The target was an SMI1/KNR4 family protein from Streptococcus.

Target sequence: MSKISDELKLISGLEATKGANDEQILKAQNKLTIKFSTDYIDYLREFGVVNFFGTEWQGLNGPEYLNVVKSTLEARETYPDFPVNMFILEDLGFDGILILLDTNGSVFEWQYGSCKKLYSNMSEYLKECVARKE

Starting nanobody, numbered sequentially along the chain: QVQLVETGGGLVQPGGSLKLSCAASGSTSGIDMMGWYRQAPGKQRELVATMLDDITYISEDSVKGRFTISRDNAKNTVYLQMNSLKPEDTAVYYCNAKRLGVYPAEYWGQGTQVTVSS

Folding the sequences together gives this model.
Amino acid sequence: MSKISDELKLISGLEATKGANDEQILKAQNKLTIKFSTDYIDYLREFGVVNFFGTEWQGLNGPEYLNVVKSTLEARETYPDFPVNMFILEDLGFDGILILLDTNGSVFEWQYGSCKKLYSNMSEYLKECVARKE
Amino acid sequence: QVQLVETGGGLVQPGGSLKLSCAASGSTSGIDMMGWYRQAPGKQRELVATMLDDITYISEDSVKGRFTISRDNAKNTVYLQMNSLKPEDTAVYYCNAKRLGVYPAEYWGQGTQVTVSS
Repeated sequence: MSKISDELKLISGLEATKGANDEQILKAQNKLTIKFSTDYIDYLREFGVVNFFGTEWQGLNGPEYLNVVKSTLEARETYPDFPVNMFILEDLGFDGILILLDTNGSVFEWQYGSCKKLYSNMSEYLKECVARKE
Repeated sequence: QVQLVETGGGLVQPGGSLKLSCAASGSTSGIDMMGWYRQAPGKQRELVATMLDDITYISEDSVKGRFTISRDNAKNTVYLQMNSLKPEDTAVYYCNAKRLGVYPAEYWGQGTQVTVSS
């Protein structure tokens, strides 16, 4: 099974920022009171944030609108029912749809208080994101 | 629930040392993160140091190189070793503990006063 970082590296035209170090990742988990999954940590260490095929995943060391800590804390302030054990991977930018991760790396769609599990890991979600190339 | 009890605060001269301790009791299984914050008069509470597993974070400001965090998981206790203390380290120091699983939770101690005389 490939690491998520290895899968992302195969994407033509991938844009990324500088990877995060262990102190940055610990500080983010502290601020959010969330333990990141192994796949998300692998992603953060390698890329920080990524952009490809109209997909922008949140992380660290990127622009403020892709800062996972800032975006997740803002969502918690805006939506009292926002899941306290999840954080934002991607804001789709329409219909209020947020793509969330939990501590196990499961992927959820959250929309106006409705929360639906989509995938068991980031690699399966990545296949959906790669399909956006068209 | 979890209770956090800080000890080791007090009055110390500049250049001195103190070791703070924070013992967690109660439903302590699943506490992932333990650390220290401080609040000086008229200032916001700020993170001083924290750790998750063996990974530590210490604020880069004036405390880096002078403060060390450690944890004894068997005792559910976190320590803050403070060396080369300065008047600006004067604050109430608060222990913090976090459970990061499916039902995350955050716990605070009552705080212990550290005063560094000028």

Nothing was measured in the lab; every structure and outcome came from computational prediction.

The first design combined T50->S, D53->N, K98->L and P104->N. In CDR2, T50 had rested on target L26 and N30, and D53 had grazed K35. In CDR3, K98 had hydrogen-bonded to target N30 and leaned on T33, while P104 lay against V84 and N85. The model suggested that these edits left affinity far below that of the starting nanobody, which remained the reference. No reliable pose emerged. Leucine could not have made the lysine's side-chain hydrogen bonds, but any of the edits might have contributed.

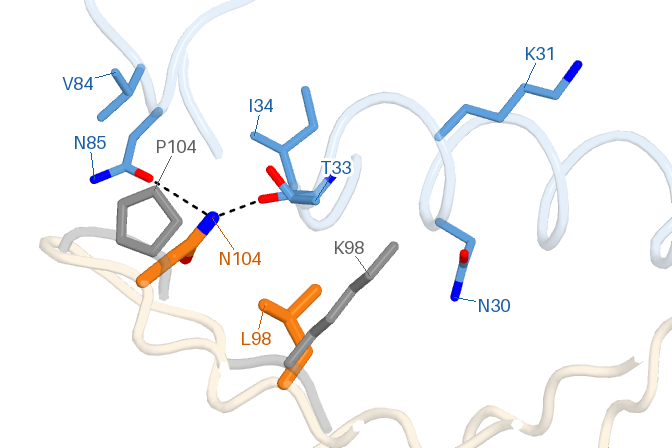
Binder edits P104->N and K98->L near target N30, T33, V84 and N85, with old side chains gray, new ones orange and target residues blue. Dashes in these pictures mark polar contacts in a single prediction; the text goes by what most predictions agree on, which may be fewer bonds.

K98->R alone changed the lysine that bonded to target N30, including its backbone. Predicted affinity fell steeply, and the model could not place the binder with confidence. Since arginine kept the charge, the site probably depended on lysine's reach and compact tip.

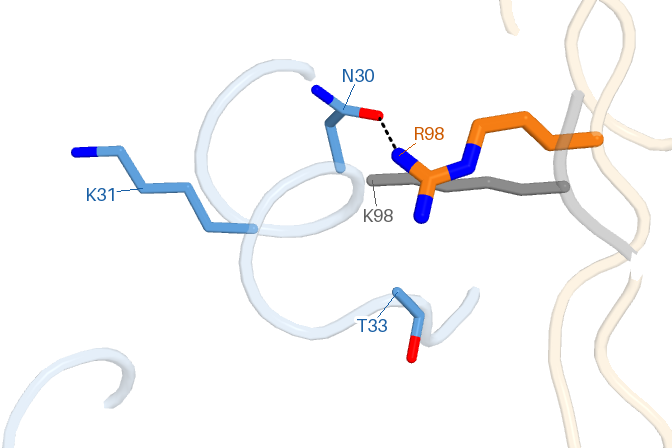
K98->R beside target N30, K31 and T33.

V102->D replaced a CDR3 valine whose backbone had hydrogen-bonded to target N85. This variant performed better in the prediction and became the reference. The aspartate bonded to target T103 instead, while binder T50 and Y57 slipped off L26. A short polar side chain apparently suited this polar loop better than valine had.

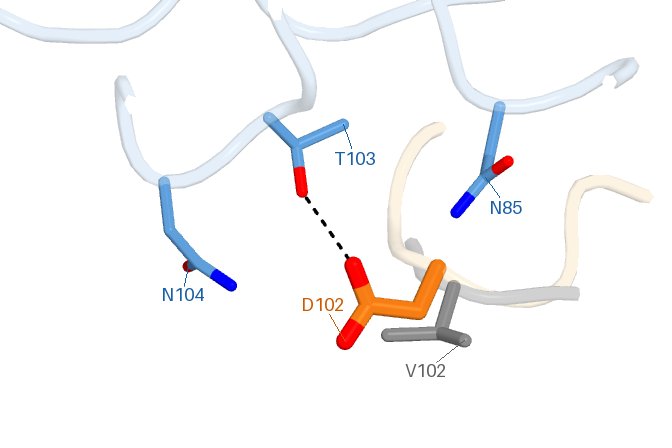
V102->D with target N85, T103 and N104.

Next came M33->I, L52->Q and E106->Q. M33 in CDR1 had lain against target L26 and N30, L52 in CDR2 had sat on L26, and E106 in CDR3 had lacked a steady partner. The variant looked like a better binder in the model, and all three edits were carried forward. I33 added target Q29 to the methionine's contacts, Q52 hydrogen-bonded to Q29, and Q106 brushed T33. Binder T50 and Y57 settled back onto the target helix, although L100 lost a backbone hydrogen bond with target K35. A closer fit around Q29 was a plausible explanation, but no edit was tested alone.

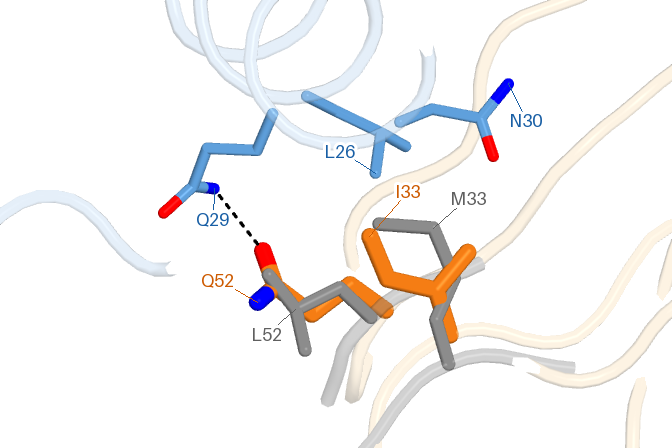
M33->I and L52->Q with target L26, Q29 and N30.

Another design carried D32->L, I55->G, L100->Y and A105->F. I55 in CDR2 had covered target D22 and L26, and L100 in CDR3 had lain along T33, I34 and K35. Binder D32 and A105 had only skimmed K35 and T33, respectively. Given these edits, the nanobody was expected to bind much worse, and it found no convincing pose. Glycine may have uncovered the helix, or the two aromatic rings may have crowded the target loop.

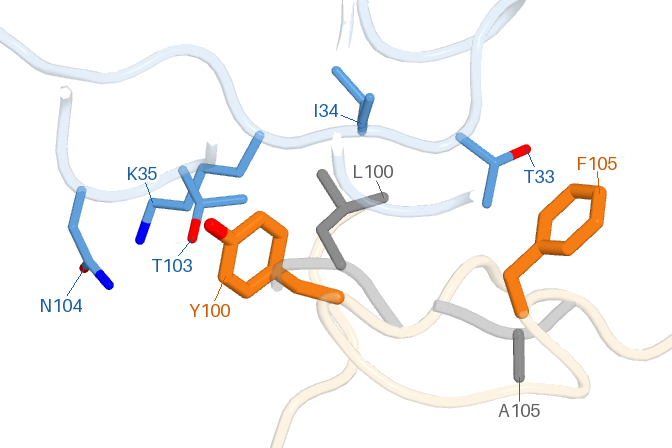
L100->Y and A105->F, laid onto the earlier design's pose, near target T33, I34, K35, T103 and N104.

I55->V, T56->K and Y103->T were then tried together. I55 had sat on target D22 and L26, neighboring T56 had grazed E23 and L26, and Y103 in CDR3 had made no lasting contact. The model put affinity about where it had been, so the reference stood. Valine kept the isoleucine's contacts, K56 stayed marginal, and the new threonine found no partner. The smaller branched side chain seemed enough to cover this part of the helix.

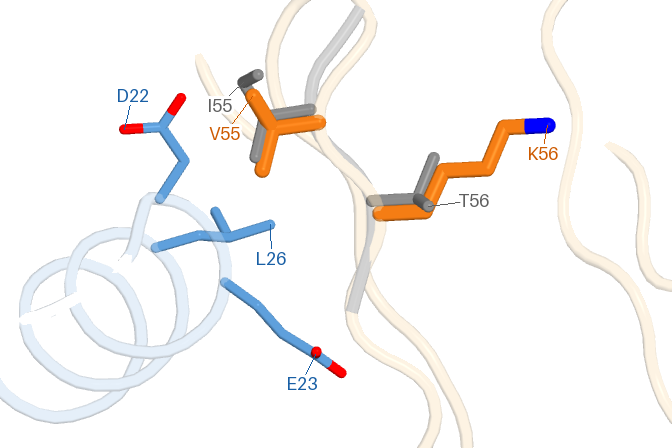
I55->V and T56->K beside target D22, E23 and L26.

The following design brought in Y57->L, D102->P, P104->K and Q106->N. Y57 in CDR2 had spanned target E23, L26 and K27, and P104 had nestled against T33, V84 and N85. D102 now only brushed target N85, T103 and N104, as Q106 did T33. With these edits, computed affinity dropped sharply and no trustworthy pose remained. Losing the tyrosine ring or moving a proline within CDR3 could each have disturbed the fit.

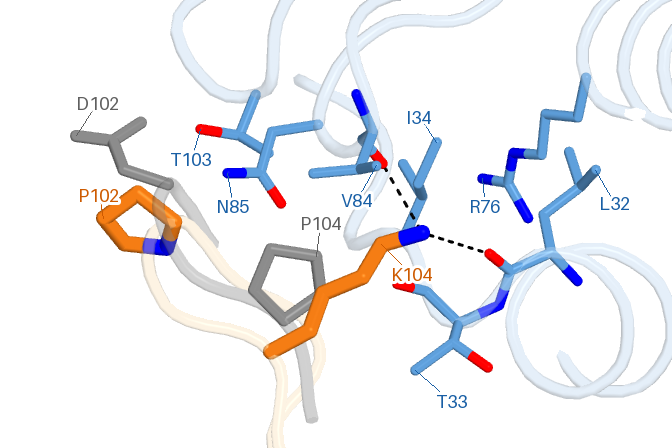
P104->K and D102->P near target T33, V84, N85 and T103.

D54->G was paired with T56->K and Y103->T. Neither D54 in CDR2 nor Y103 had held a steady contact, and T56 had lain just within reach of target E23 and L26. The variant was predicted to perform on par with the reference and was not kept. The new residues were just as peripheral, which probably explained the tolerance, although binder K98 lost its bond to the backbone of target N30.

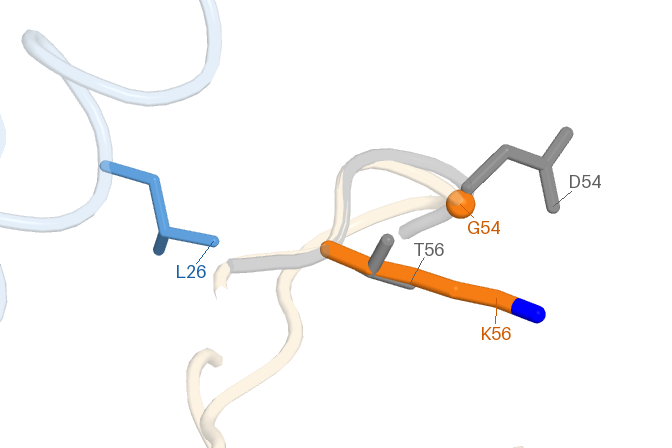
T56->K and D54->G near target L26.

I33->V, I55->P and L100->I altered three hydrophobic contacts: I33 on target L26, Q29 and N30, I55 on D22 and L26, and L100 on T33 through K35. The variant looked like a far worse binder in the prediction, with no dependable pose. All three residues stayed nonpolar, so shape probably mattered, whether through a smaller side chain, shifted branching or proline's constraint on CDR2.

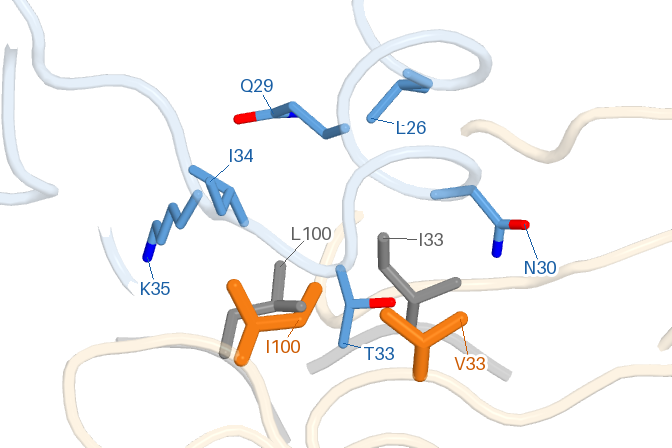
L100->I and I33->V with target L26, Q29, N30, T33, I34 and K35.

G101->S added a side chain to a CDR3 position that had lightly touched target K35, N85 and T103. With it, the nanobody was expected to bind worse. Serine still skimmed N85 and T103 but no longer K35, and binder K98 lost its bond to the N30 backbone. The loop may have needed a conformation that glycine adopts most easily.

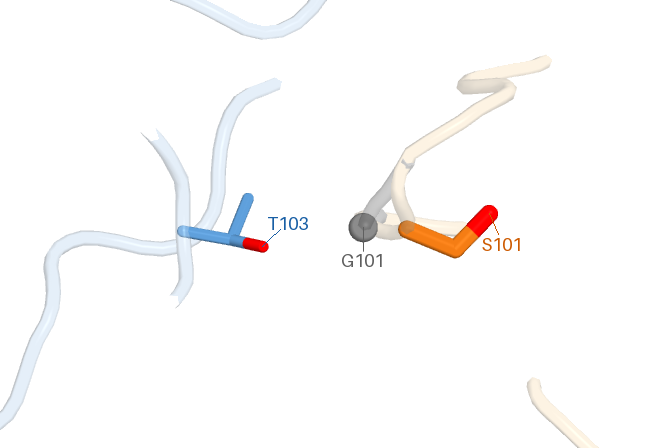
G101->S beside target T103.

G101->H put a ring at the same glycine, close to target K35, N85 and T103. The model suggested much lower affinity than the reference had. Histidine made only glancing contact with K35 and T103, though binder L100 regained its backbone bond with K35. The contacts did not explain so large a loss, but with the serine result it suggested little room or conformational tolerance for a side chain.

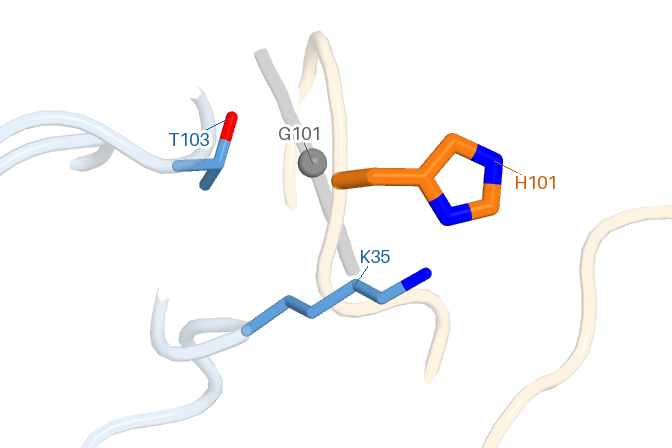
G101->H with target K35 and T103.

D54->G, I55->V and T56->K returned, this time with R99->K. D54 had been free of steady contacts, I55 had rested on target D22 and L26, T56 had grazed E23 and L26, and R99 in CDR3 had grazed T33. Predicted affinity increased, and this design became the reference. Each new residue kept its predecessor's contacts, leaving the gain unexplained. Only R99->K had not appeared in the neutral designs, but the CDR2 combination was also new, so the credit could not be assigned.

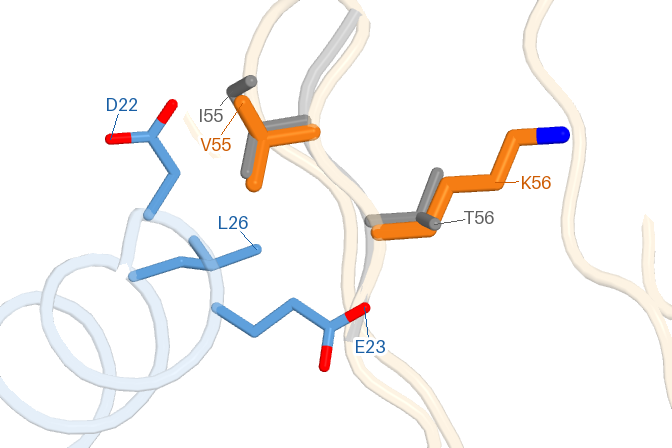
I55->V and T56->K with target D22, E23 and L26.

D32->E, Y57->D, L100->I and G101->D were applied to that reference. There, D32 in CDR1 had formed a salt bridge with target K35, Y57 had rested on and hydrogen-bonded to K27, L100 had lined T33 through K35, and G101 had brushed K35, N85 and T103. The variant performed far worse in the model. E32 kept the salt bridge, and I100 kept the leucine's contacts while making a backbone bond with K35. D57, however, only grazed target E23, D101 only grazed T103, and binder T50, V55 and K98 each lost some packing on the helix. The missing tyrosine and glycine were the likelier causes.

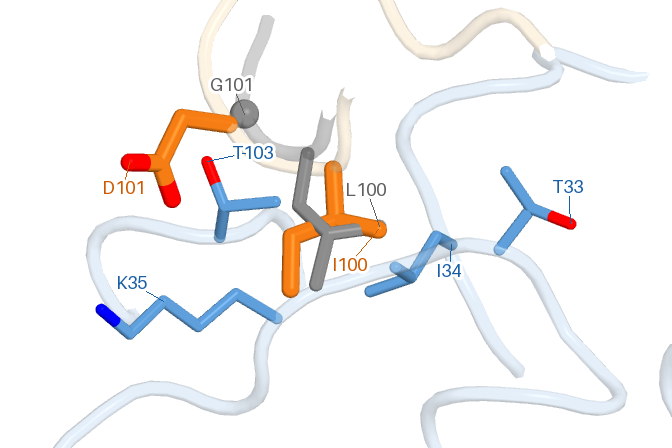
L100->I and G101->D near target T33, I34, K35 and T103.

V55->N accompanied G101->N, D102->P and Y103->P. V55 had covered target D22 and L26. G101 and D102 had lightly touched the target loops around N85 and T103, and Y103 had held no steady contact. The model made this look like a much poorer binder. N55 barely reached the helix, N101 only skimmed target K35, and P103 had no partner. P102 settled on target N85 and T103, and Y57 gained E23, but the D32 salt bridge and the contact of P104 with N85 disappeared. Replacing glycine and adding consecutive prolines may have reshaped CDR3, while asparagine was probably a poor cover for L26.

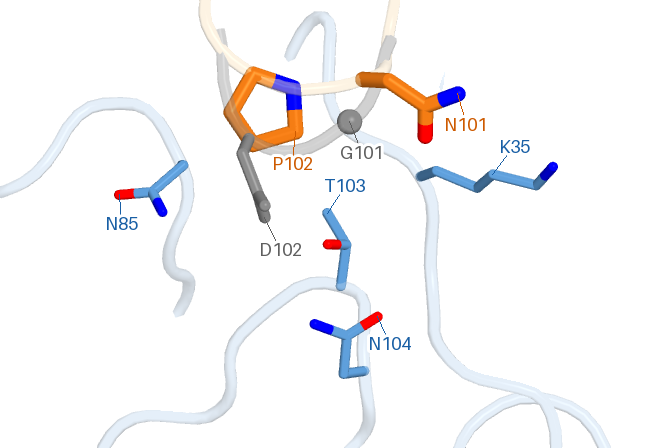
D102->P and G101->N with target K35, N85, T103 and N104.

Q52->L and V55->I restored two starting residues, alongside D102->E. Q52 had rested on target L26 and bonded to Q29, V55 had sat on D22 and L26, and D102 had brushed N85, T103 and N104. Given these edits, the nanobody was expected to bind far worse. I55 matched the valine's contacts, but L52 kept only L26 and E102 had no steady partner. Binder I33 also lost target Q29, and P104 lost T33 and V84. Both reversions had been present in earlier references, so the longer glutamate was a suspect, perhaps compounded by the lost bond to Q29.

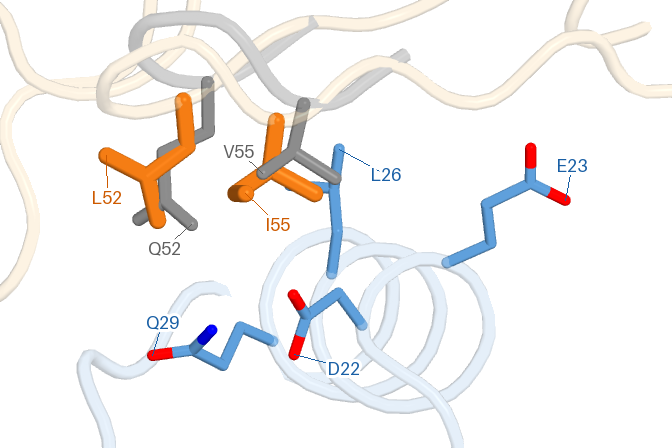
V55->I and Q52->L with target D22, E23, L26 and Q29.

The best design overall carried M33->I, L52->Q, D54->G, I55->V, T56->K, R99->K, V102->D and E106->Q. It had a confidently modelled interface and was predicted to bind far better than the starting nanobody.

Final sequence: QVQLVETGGGLVQPGGSLKLSCAASGSTSGIDIMGWYRQAPGKQRELVATMQDGVKYISEDSVKGRFTISRDNAKNTVYLQMNSLKPEDTAVYYCNAKKLGDYPAQYWGQGTQVTVSS

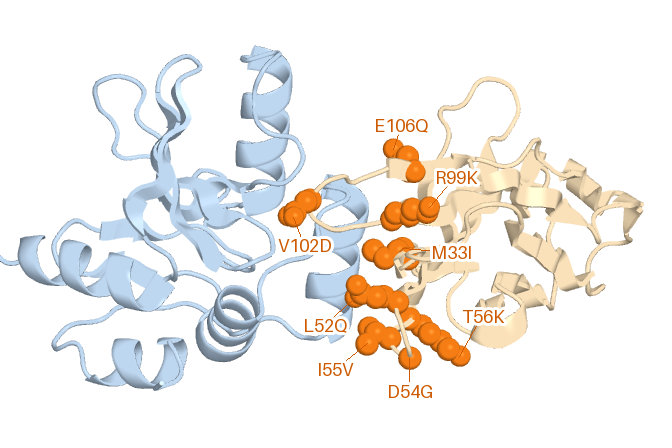
The whole final complex, with the target pale blue, the binder pale orange and side chains that differ from the start as orange spheres.

The predictions favored a binder that gripped the target helix from D22 to N30 and the loops beside it. Binder I33, T50 and V55 provided compact packing around target L26, while Q52, Y57 and framework Y37 hydrogen-bonded to Q29, K27 and N30, respectively. On the loops, acidic D32 paired with target K35, aliphatic L100 lay along T33 through K35, and P104 fitted against T33, V84 and N85.

The clearest preferences came from single edits: lysine at binder position 98 to bond with target N30, glycine at 101, and aspartate over valine at 102. Binder positions 54, 56 and 103 appeared more forgiving. The predictions argued against arginine at 98 and side chains at 101. More tentatively, since these edits came in groups, they disfavored giving up Y57, L100 or P104, losing the branched hydrophobic residue at 55, lengthening D102, or adding prolines to CDR3.